# Tuning an antibody Fv against a DUF4404 family protein

The target is a DUF4404 family protein from a Chloroflexota bacterium; the sequence shown may be only one of its domains. The binder is an antibody Fv, a heavy and a light variable domain. No binding was measured: every structure and every effect described here is the output of a structure prediction model.

Target: MENSNLNKSLNDLNTELQQTEPTEKTQATVAALKQDVSPMVEQPDADHAPDYQSLGERLNLALVDLDVDHPKLSTAIRTVLDDLAAVGI

Starting binder: VH: EVQLLESGGRLVQPGGSLTLSCAASGFTFSDYGMSWLRQAPGKGLEWVSGISANSDVAYYAASVKGRFTISRDNSKNTLYLQMNSLTADDTAVYYCAKDLDYGDKSRALAYWGQGTLVTVSS VL: DIQMTQSPSTLSASVGDRVNITCRASQSIITYLAWYQQKPGKAPKFLMYKASTLHTGVPSRFSGSGSGTEFTLTISSLQPDDFATYYCQHDLKRPYTFGQGTKVEIK

Predicted structure:
Amino acid sequence: MENSNLNKSLNDLNTELQQTEPTEKTQATVAALKQDVSPMVEQPDADHAPDYQSLGERLNLALVDLDVDHPKLSTAIRTVLDDLAAVGI
Amino acid sequence: EVQLLESGGRLVQPGGSLTLSCAASGFTFSDYGMSWLRQAPGKGLEWVSGISANSDVAYYAASVKGRFTISRDNSKNTLYLQMNSLTADDTAVYYCAKDLDYGDKSRALAYWGQGTLVTVSS
Amino acid sequence: DIQMTQSPSTLSASVGDRVNITCRASQSIITYLAWYQQKPGKAPKFLMYKASTLHTGVPSRFSGSGSGTEFTLTISSLQPDDFATYYCQHDLKRPYTFGQGTKVEIK
Repeated sequence: MENSNLNKSLNDLNTELQQTEPTEKTQATVAALKQDVSPMVEQPDADHAPDYQSLGERLNLALVDLDVDHPKLSTAIRTVLDDLAAVGI
Repeated sequence: EVQLLESGGRLVQPGGSLTLSCAASGFTFSDYGMSWLRQAPGKGLEWVSGISANSDVAYYAASVKGRFTISRDNSKNTLYLQMNSLTADDTAVYYCAKDLDYGDKSRALAYWGQGTLVTVSS
Repeated sequence: DIQMTQSPSTLSASVGDRVNITCRASQSIITYLAWYQQKPGKAPKFLMYKASTLHTGVPSRFSGSGSGTEFTLTISSLQPDDFATYYCQHDLKRPYTFGQGTKVEIK
């Protein structure tokens, strides 16, 4: 409830990750993000707050790799960053 | 052609309230993120608040969070800023601005209104 | 919040000079940086985004470069119309923040 915007943007990011066809260069980064995001989407009622700081850091780093090749994915990532910032991250 | 027109700026007392409006035309208003920005006399630019292209999500600078509320009415192509608990630090020209691209792809503030002056003074 | 710092604060130059304005971010913003021009009494005018992509209608004498934390706006041959204050702004994530501005004065 308090994080409803963040839950929505995490779901949108997960959807975009599933639809992304990675390049050779971006394959490891996309796979790592899927692992980070899946638990938060699959268990939205669990307390994921302890993981938000590290998620934000990993999302920032992933943008370096993904920004040029995956513009839709990059937009979804930046929306999660917005929503993390809104809850204090 | 994109046009943005702010209104509602006036002199208010400290602790007072004020609502600003921004009338938008020349684009599909509901498809784009919008922002409010301000510039105190003789000072630089400050981003104040934004609402994403999704229209359900609002964002605030720390200096105004809890005091200001951004909203929009897509049937009237109008953006609003409700300002409460005003202090002298809120004195500024307030601008509304439109994001460059649909759907937050580019968030650059490409089109700005001419501004409306809010003065908070005793 | 990401802090943006510009240098110099004021720059004096002659028509025809090459002018560089520097913008530094307190943390990496990749290439999510925009530049604006503002003349006295007017709203800011959008110049470029994504560090180096010129907005439609901006003269080609304006160019941008940089990534990460350091960025430069270049005017290759300063014209009388270029006398103004220039601001950088990151748009990586909200809240967006601006540099304090660089005033370009024509000698």

Residues are numbered sequentially along each chain as shown. The site on the target is mostly helical. It combines acidic residues (Asp67, Asp82, Asp83), one prominent base (Arg78), and small or greasy patches (Leu63, Val64, Leu81, Ala85, Ala86), with Asn5 at one edge. In the starting model, heavy Val57 and Tyr59 reach Asn5 and the Asp82/Asp83 pair. Light Ile30 covers Leu63 and Val64, light Tyr32 and Lys50 engage Asp67, and light Asp91 and Arg94 pair with Arg78 and Asp82. Each design below modifies the running best.

1. The first design combines heavy p.Ser52Lys with light p.Lys93Ser and p.Arg94Trp. Heavy Ser52, in CDR-H2, has no steady contact; in CDR-L3, light Lys93 lies against Leu81, and light Arg94 forms a salt bridge with Asp82 plus a backbone hydrogen bond. The triple variant is predicted to bind the target better, and it becomes the running best. Heavy Lys52 now forms a salt bridge with Asp83, Ser93 still touches Leu81, and Trp94 keeps the backbone bond and packing at Asp82. A plausible reason is that the new lysine's positive charge suits this acidic patch, though the three mutations are not separated.

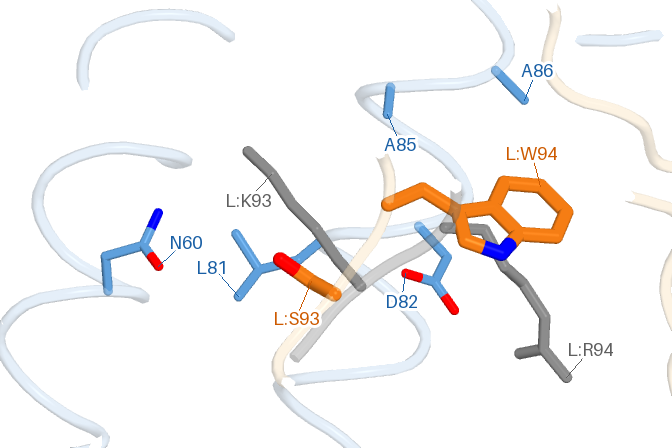
Light p.Arg94Trp and p.Lys93Ser near target Asn60, Leu81, Asp82, Ala85 and Ala86, with the old side chains gray, the new ones orange and the target's residues blue. The close-ups each come from a single predicted structure, whose polar contacts are dashed; only those that persist from model to model count as bonds in the text.

2. Next come heavy p.Val57Ala, in CDR-H2, and heavy p.Lys105Gly, in CDR-H3. Val57 packs against Asn5, while Lys105 uses its backbone to hydrogen-bond Arg78. Following these two mutations, the target is predicted to be bound far worse than by the running best, which stays in place. Ala57 has only a marginal contact with Asn5, perhaps because its side chain is smaller; Gly105 keeps the backbone bond. The pair does not show which mutation matters more.

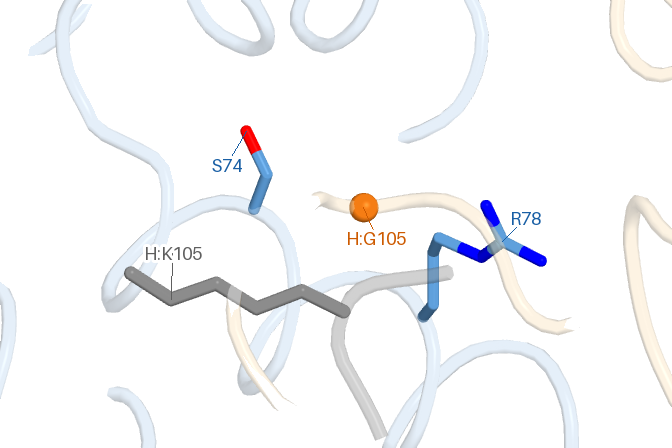
Heavy p.Lys105Gly near target Ser74 and Arg78, with the old binder laid onto the new pose.

3. This design joins heavy p.Lys52Ile to light p.Trp94Gly. Lys52 holds the salt bridge with Asp83, and Trp94 packs against Asp82 while its backbone hydrogen-bonds the same residue. It would seem from the model that the pair leaves affinity for the target far lower, so neither mutation is kept. No reliable placement emerges for either new residue. Isoleucine has no charge to offer an aspartate and glycine has no side chain to pack, which may explain the drop.

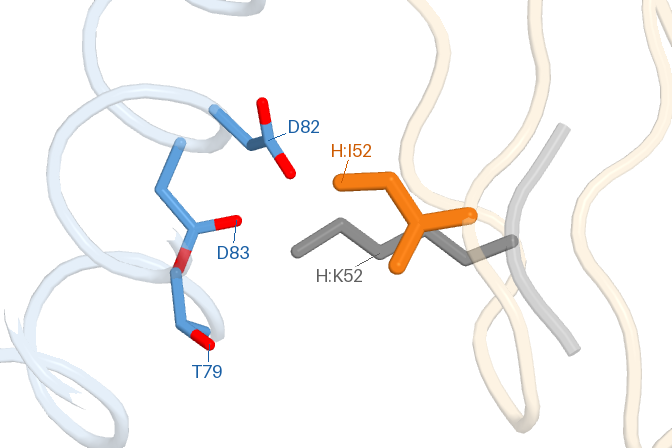
Heavy p.Lys52Ile near target Thr79, Asp82 and Asp83.

4. Heavy p.Lys52Ile returns, now with light p.Tyr32His in CDR-L1. Lys52 still pairs with Asp83; Tyr32 hydrogen-bonds Asp67 and packs on both Asp67 and Arg78. The double variant is predicted to bind the target far worse, and the running best is unchanged. The model cannot settle the position of either residue. Losing the lysine's charge again offers a likely partial reason, but the contribution of His32 remains unknown.

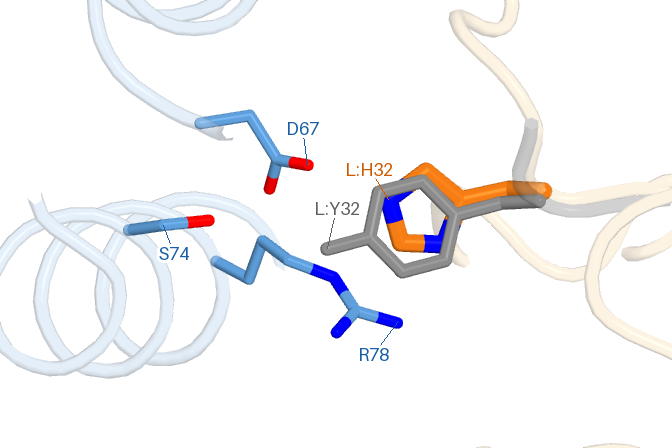
Light p.Tyr32His near target Asp67, Ser74 and Arg78, with the variant laid onto the earlier design's pose.

5. Two CDR-H3 mutations follow: heavy p.Gly103Glu and p.Lys105Gly. Gly103 has no steady partner on the target, and Lys105 makes its backbone hydrogen bond to Arg78. Following both, the target is predicted to be bound better than by the running best, and the pair is carried forward. Glu103 finds no steady contact either, and Gly105 preserves the backbone bond. The direct contacts therefore do not explain the gain.

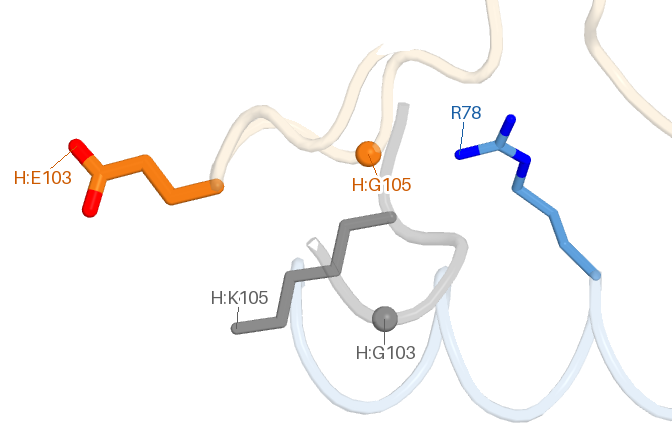
Heavy p.Lys105Gly and p.Gly103Glu near target Arg78.

6. Here heavy p.Lys52Leu is paired with light p.Tyr32Asn. In the running best, Lys52 now packs on and salt-bridges Asp82, while Tyr32 hydrogen-bonds Asp67 and packs on Asp67 and Arg78. It would seem from the prediction that these mutations leave affinity for the target far lower; both are dropped. Neither replacement settles into a trustworthy pose. Leucine is greasy and uncharged, so it probably cannot replace lysine beside an aspartate, and asparagine lacks tyrosine's aromatic ring.

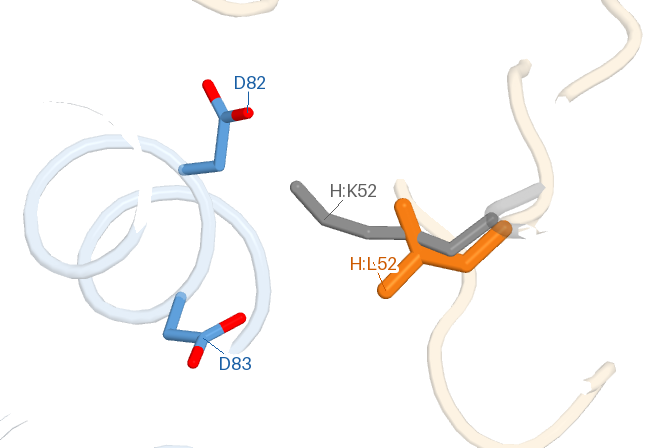
Heavy p.Lys52Leu near target Asp82 and Asp83, with the variant laid onto the earlier design's pose.

7. This design carries heavy p.Tyr59Asn, heavy p.Gly105Gln and light p.Ile30Trp. Tyr59 packs on Ala85, Gly105 makes the backbone hydrogen bond to Arg78, and Ile30 nestles against Leu63, Val64 and Asp67. The triple variant is predicted to bind the target far worse, so the running best stands. None of the three new residues is placed with confidence. Tryptophan's bulk may be too much for the space isoleucine fills, but the other two mutations could contribute as well.

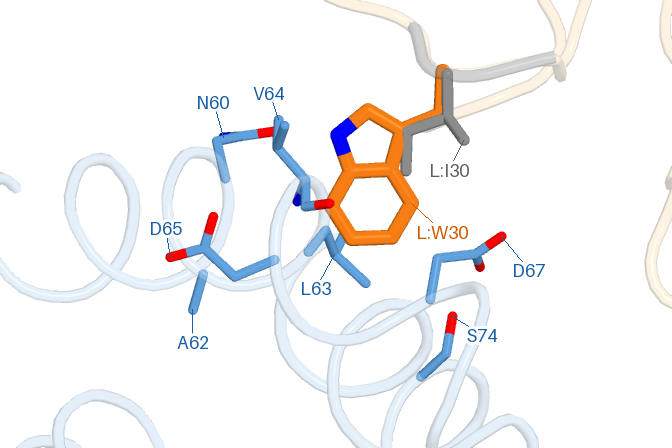
Light p.Ile30Trp near target Asn60, Ala62, Leu63, Val64, Asp65, Asp67 and Ser74, with the variant laid onto the earlier design's pose.

8. Heavy p.Ala58Gly and p.Tyr59Leu are tried with light p.Ser93Thr. Ala58 has only a marginal contact with Ala86, Tyr59 packs on Ala85, and Ser93 packs on Leu81. Following this trio, the target is predicted to be bound worse than by the running best, which is retained. Leu59 still covers Ala85, and Thr93 adds packing on Arg78. Heavy Ser55 gains a hydrogen bond to Asn5, but packing by heavy Val57 on Asn5, light Leu92 on Arg78 and light Trp94 on Ala86 disappears. That lost packing may outweigh the gains.

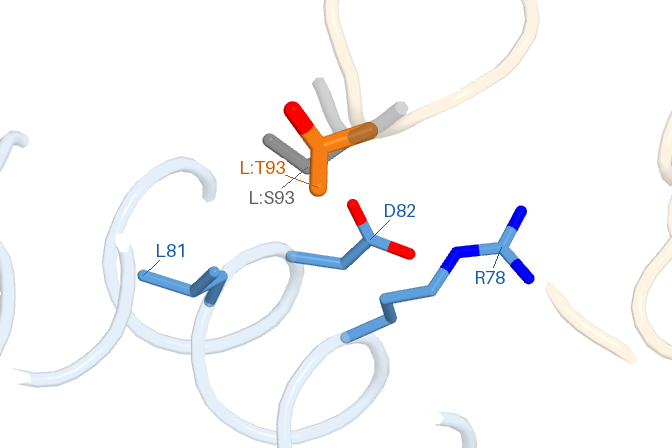
Light p.Ser93Thr near target Arg78, Leu81 and Asp82.

9. Two CDR-L1 mutations come together: light p.Gln27Leu and p.Ile30Trp. Gln27 hardly contacts Asn60, whereas Ile30 packs on Leu63, Val64 and Asp67. It would seem from the model that the pair leaves affinity for the target far lower, and the running best is kept. Both new residues lack a dependable pose. Tryptophan's size is again a possible culprit at position 30, though Leu27 cannot be cleared.

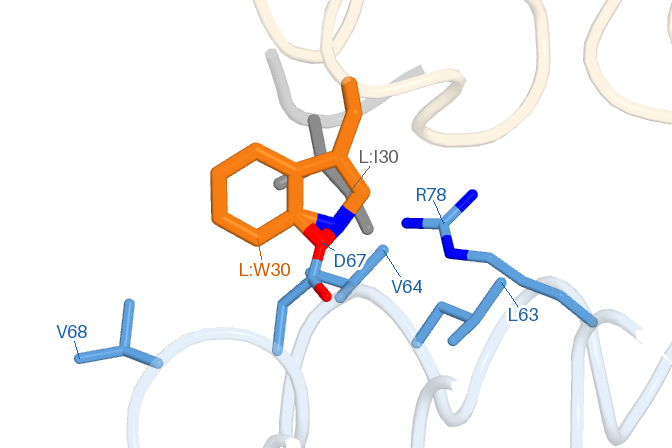
Light p.Ile30Trp near target Leu63, Val64, Asp67, Val68 and Arg78.

10. This design changes heavy p.Lys52Asp and p.Val57His along with light p.Trp94Arg. Lys52 salt-bridges Asp82, Val57 packs on Asn5, and Trp94 packs on Asp82 and Ala86 while its backbone bonds Asp82. The triple variant is predicted to bind the target far worse, and nothing is carried forward. The binder shifts: His57 hydrogen-bonds Asn5 and reaches Lys8, and Arg94 salt-bridges Asp82, but Asp52 has only a slight contact with Thr79, and light Tyr32 loses its bond to Asp67. A negative charge at position 52 probably suits this acidic area poorly.

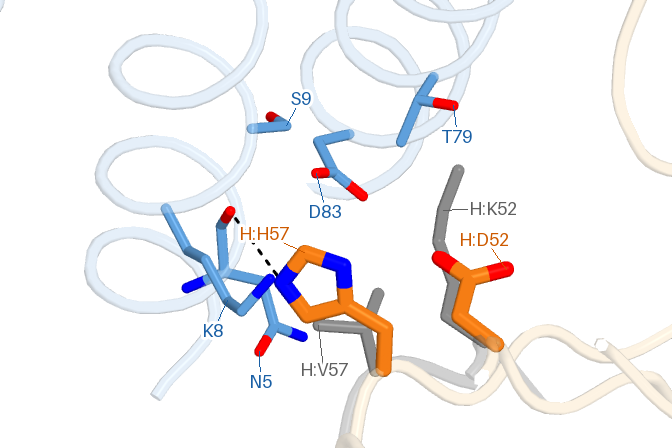
Heavy p.Val57His and p.Lys52Asp near target Asn5, Lys8, Ser9, Thr79 and Asp83, with the old binder laid onto the new pose.

11. Heavy p.Val57Ala reappears, with heavy p.Asp99Glu and light p.Thr31Ser. Val57 packs on Asn5; Asp99 and Thr31 have no steady target contacts. Following these mutations, the target is predicted to be bound better than by the running best, so all three are kept. Ala57 still packs on Asn5, and neighboring heavy Asp56 gains a hydrogen bond to it. Glu99 and Ser31 remain without steady contacts. The new polar bond may help, but the gain cannot be assigned to one mutation.

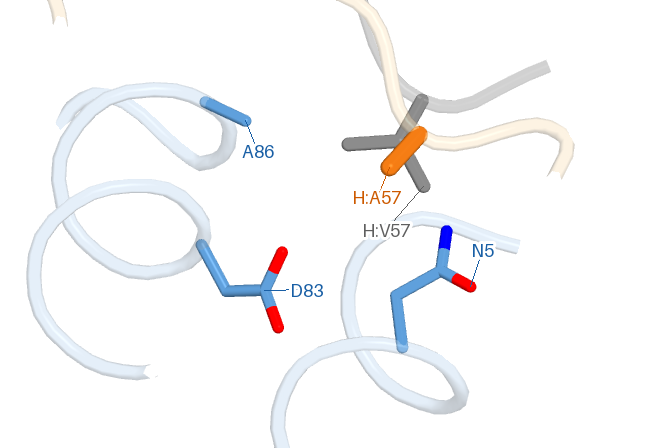
Heavy p.Val57Ala near target Asn5, Asp83 and Ala86.

12. Heavy p.Ala57Tyr and p.Gly105Asp are introduced together. Ala57 packs on Asn5, and Gly105 supplies the backbone hydrogen bond to Arg78. It would seem from the prediction that this pair leaves affinity for the target lower, and the running best remains. The binder adopts a different pose, with Tyr57 against Pro39 and Asp105 close to the target's Glu57. Two negative charges in proximity are likely unfavorable, although the new pose clouds any residue-by-residue comparison.

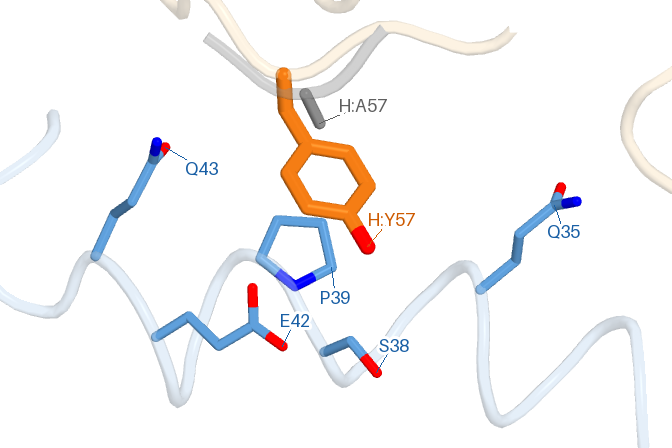
Heavy p.Ala57Tyr near target Gln35, Ser38, Pro39, Glu42 and Gln43, with the old binder laid onto the new pose.

13. Three light-chain mutations are combined: p.Ile30Leu, p.Tyr32Asp and p.Leu92Trp. Ile30 packs on Leu63, Val64 and Asp67; Tyr32 hydrogen-bonds and packs on Asp67 and Arg78; Leu92 packs on Leu63 and Arg78, with a backbone bond to Arg78. The triple variant is predicted to bind the target far worse and is set aside. The model gives no firm position for any of the replacements. Asp32 would bring negative charge toward Asp67, a likely but unisolated problem.

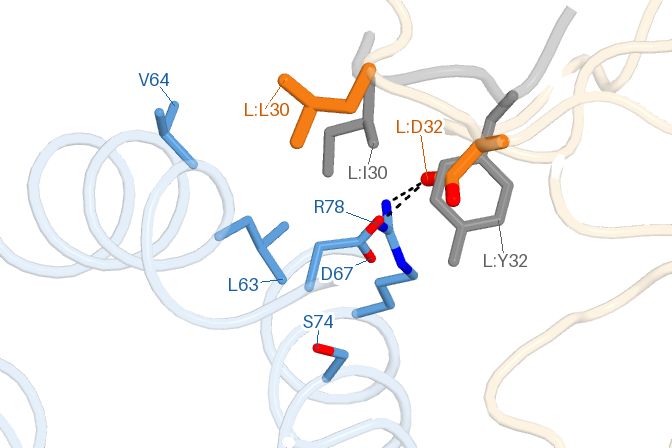
Light p.Ile30Leu and p.Tyr32Asp near target Leu63, Val64, Asp67, Ser74 and Arg78.

14. Heavy p.Lys52Ile and light p.Trp94Gly are tested again, this time on the updated running best. Lys52 packs on and salt-bridges Asp82; Trp94 packs on Asp82 and Ala86 and keeps its backbone bond to Asp82. Following the pair, the target is predicted to be bound far worse than by the running best, which is unchanged. Once more neither residue has a credible pose. The loss of both charge and aromatic surface is a reasonable, shared explanation.

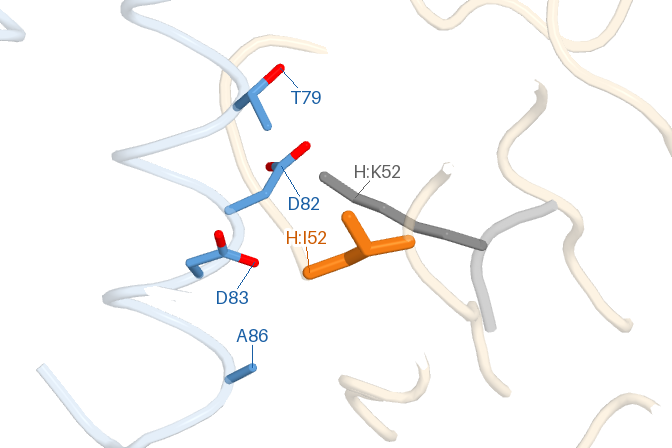
Heavy p.Lys52Ile near target Thr79, Asp82, Asp83 and Ala86.

15. Heavy p.Glu99Asp is paired with light p.Trp94Arg. Glu99 has no steady contact, while Trp94 packs on Asp82 and Ala86 and makes its backbone bond to Asp82. It would seem from the model that the two leave affinity for the target lower, so they are not adopted. Arg94 gains a salt bridge with Asp82, and heavy Tyr59 gains contacts with Asp82, Asp83 and Ala86. However, heavy Asp56 and Ala57 lose Asn5, and Lys52 no longer packs on Asp82. The contacts alone do not settle why the balance is unfavorable.

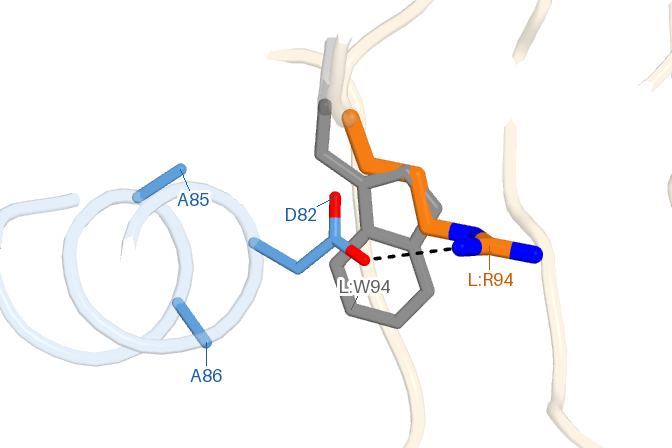
Light p.Trp94Arg near target Asp82, Ala85 and Ala86.

The overall best is the design from paragraph 11. It is predicted to bind far better than the starting binder, and the model is confident of its interface.

Final binder: VH: EVQLLESGGRLVQPGGSLTLSCAASGFTFSDYGMSWLRQAPGKGLEWVSGIKANSDAAYYAASVKGRFTISRDNSKNTLYLQMNSLTADDTAVYYCAKELDYEDGSRALAYWGQGTLVTVSS VL: DIQMTQSPSTLSASVGDRVNITCRASQSIISYLAWYQQKPGKAPKFLMYKASTLHTGVPSRFSGSGSGTEFTLTISSLQPDDFATYYCQHDLSWPYTFGQGTKVEIK

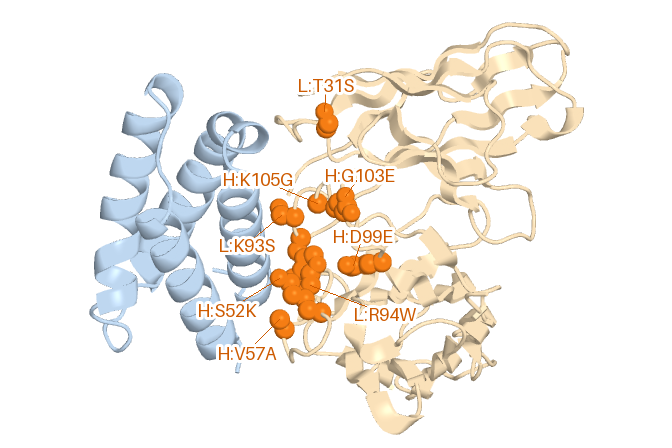
The whole final complex, with the target pale blue, the binder pale orange and the side chains that differ from the start shown as orange spheres.

What this target wants, as far as the predictions show, is a positive charge facing its acidic patch and well-fitted packing beside it. At heavy position 52, they favor lysine near Asp82 and Asp83; isoleucine, leucine and aspartate all appear only in designs that fare far worse, though always with other mutations. At light position 94, they favor tryptophan over glycine or arginine, so a salt bridge to Asp82 is not enough by itself.

On the light chain, the predictions favor keeping Ile30 against Leu63 and Val64, and Tyr32 between Asp67 and Arg78. Every design replacing either one fares far worse, again in combinations. Leu92 is best left alone on similar, thinner evidence. Position 93 tolerates a small serine against Leu81.

On the heavy chain, a small alanine at position 57 sits well beside Asn5 in the final design, yet the same mutation belongs to a losing pair earlier, so its value seems to depend on context. Tyr59 is favored over asparagine or leucine, and glycine at 105 keeps its backbone bond to Arg78, while glutamine and aspartate there accompany losses. The main things to avoid are added negative charge near the target's acids, greasy replacements for Lys52, and oversized side chains at light position 30.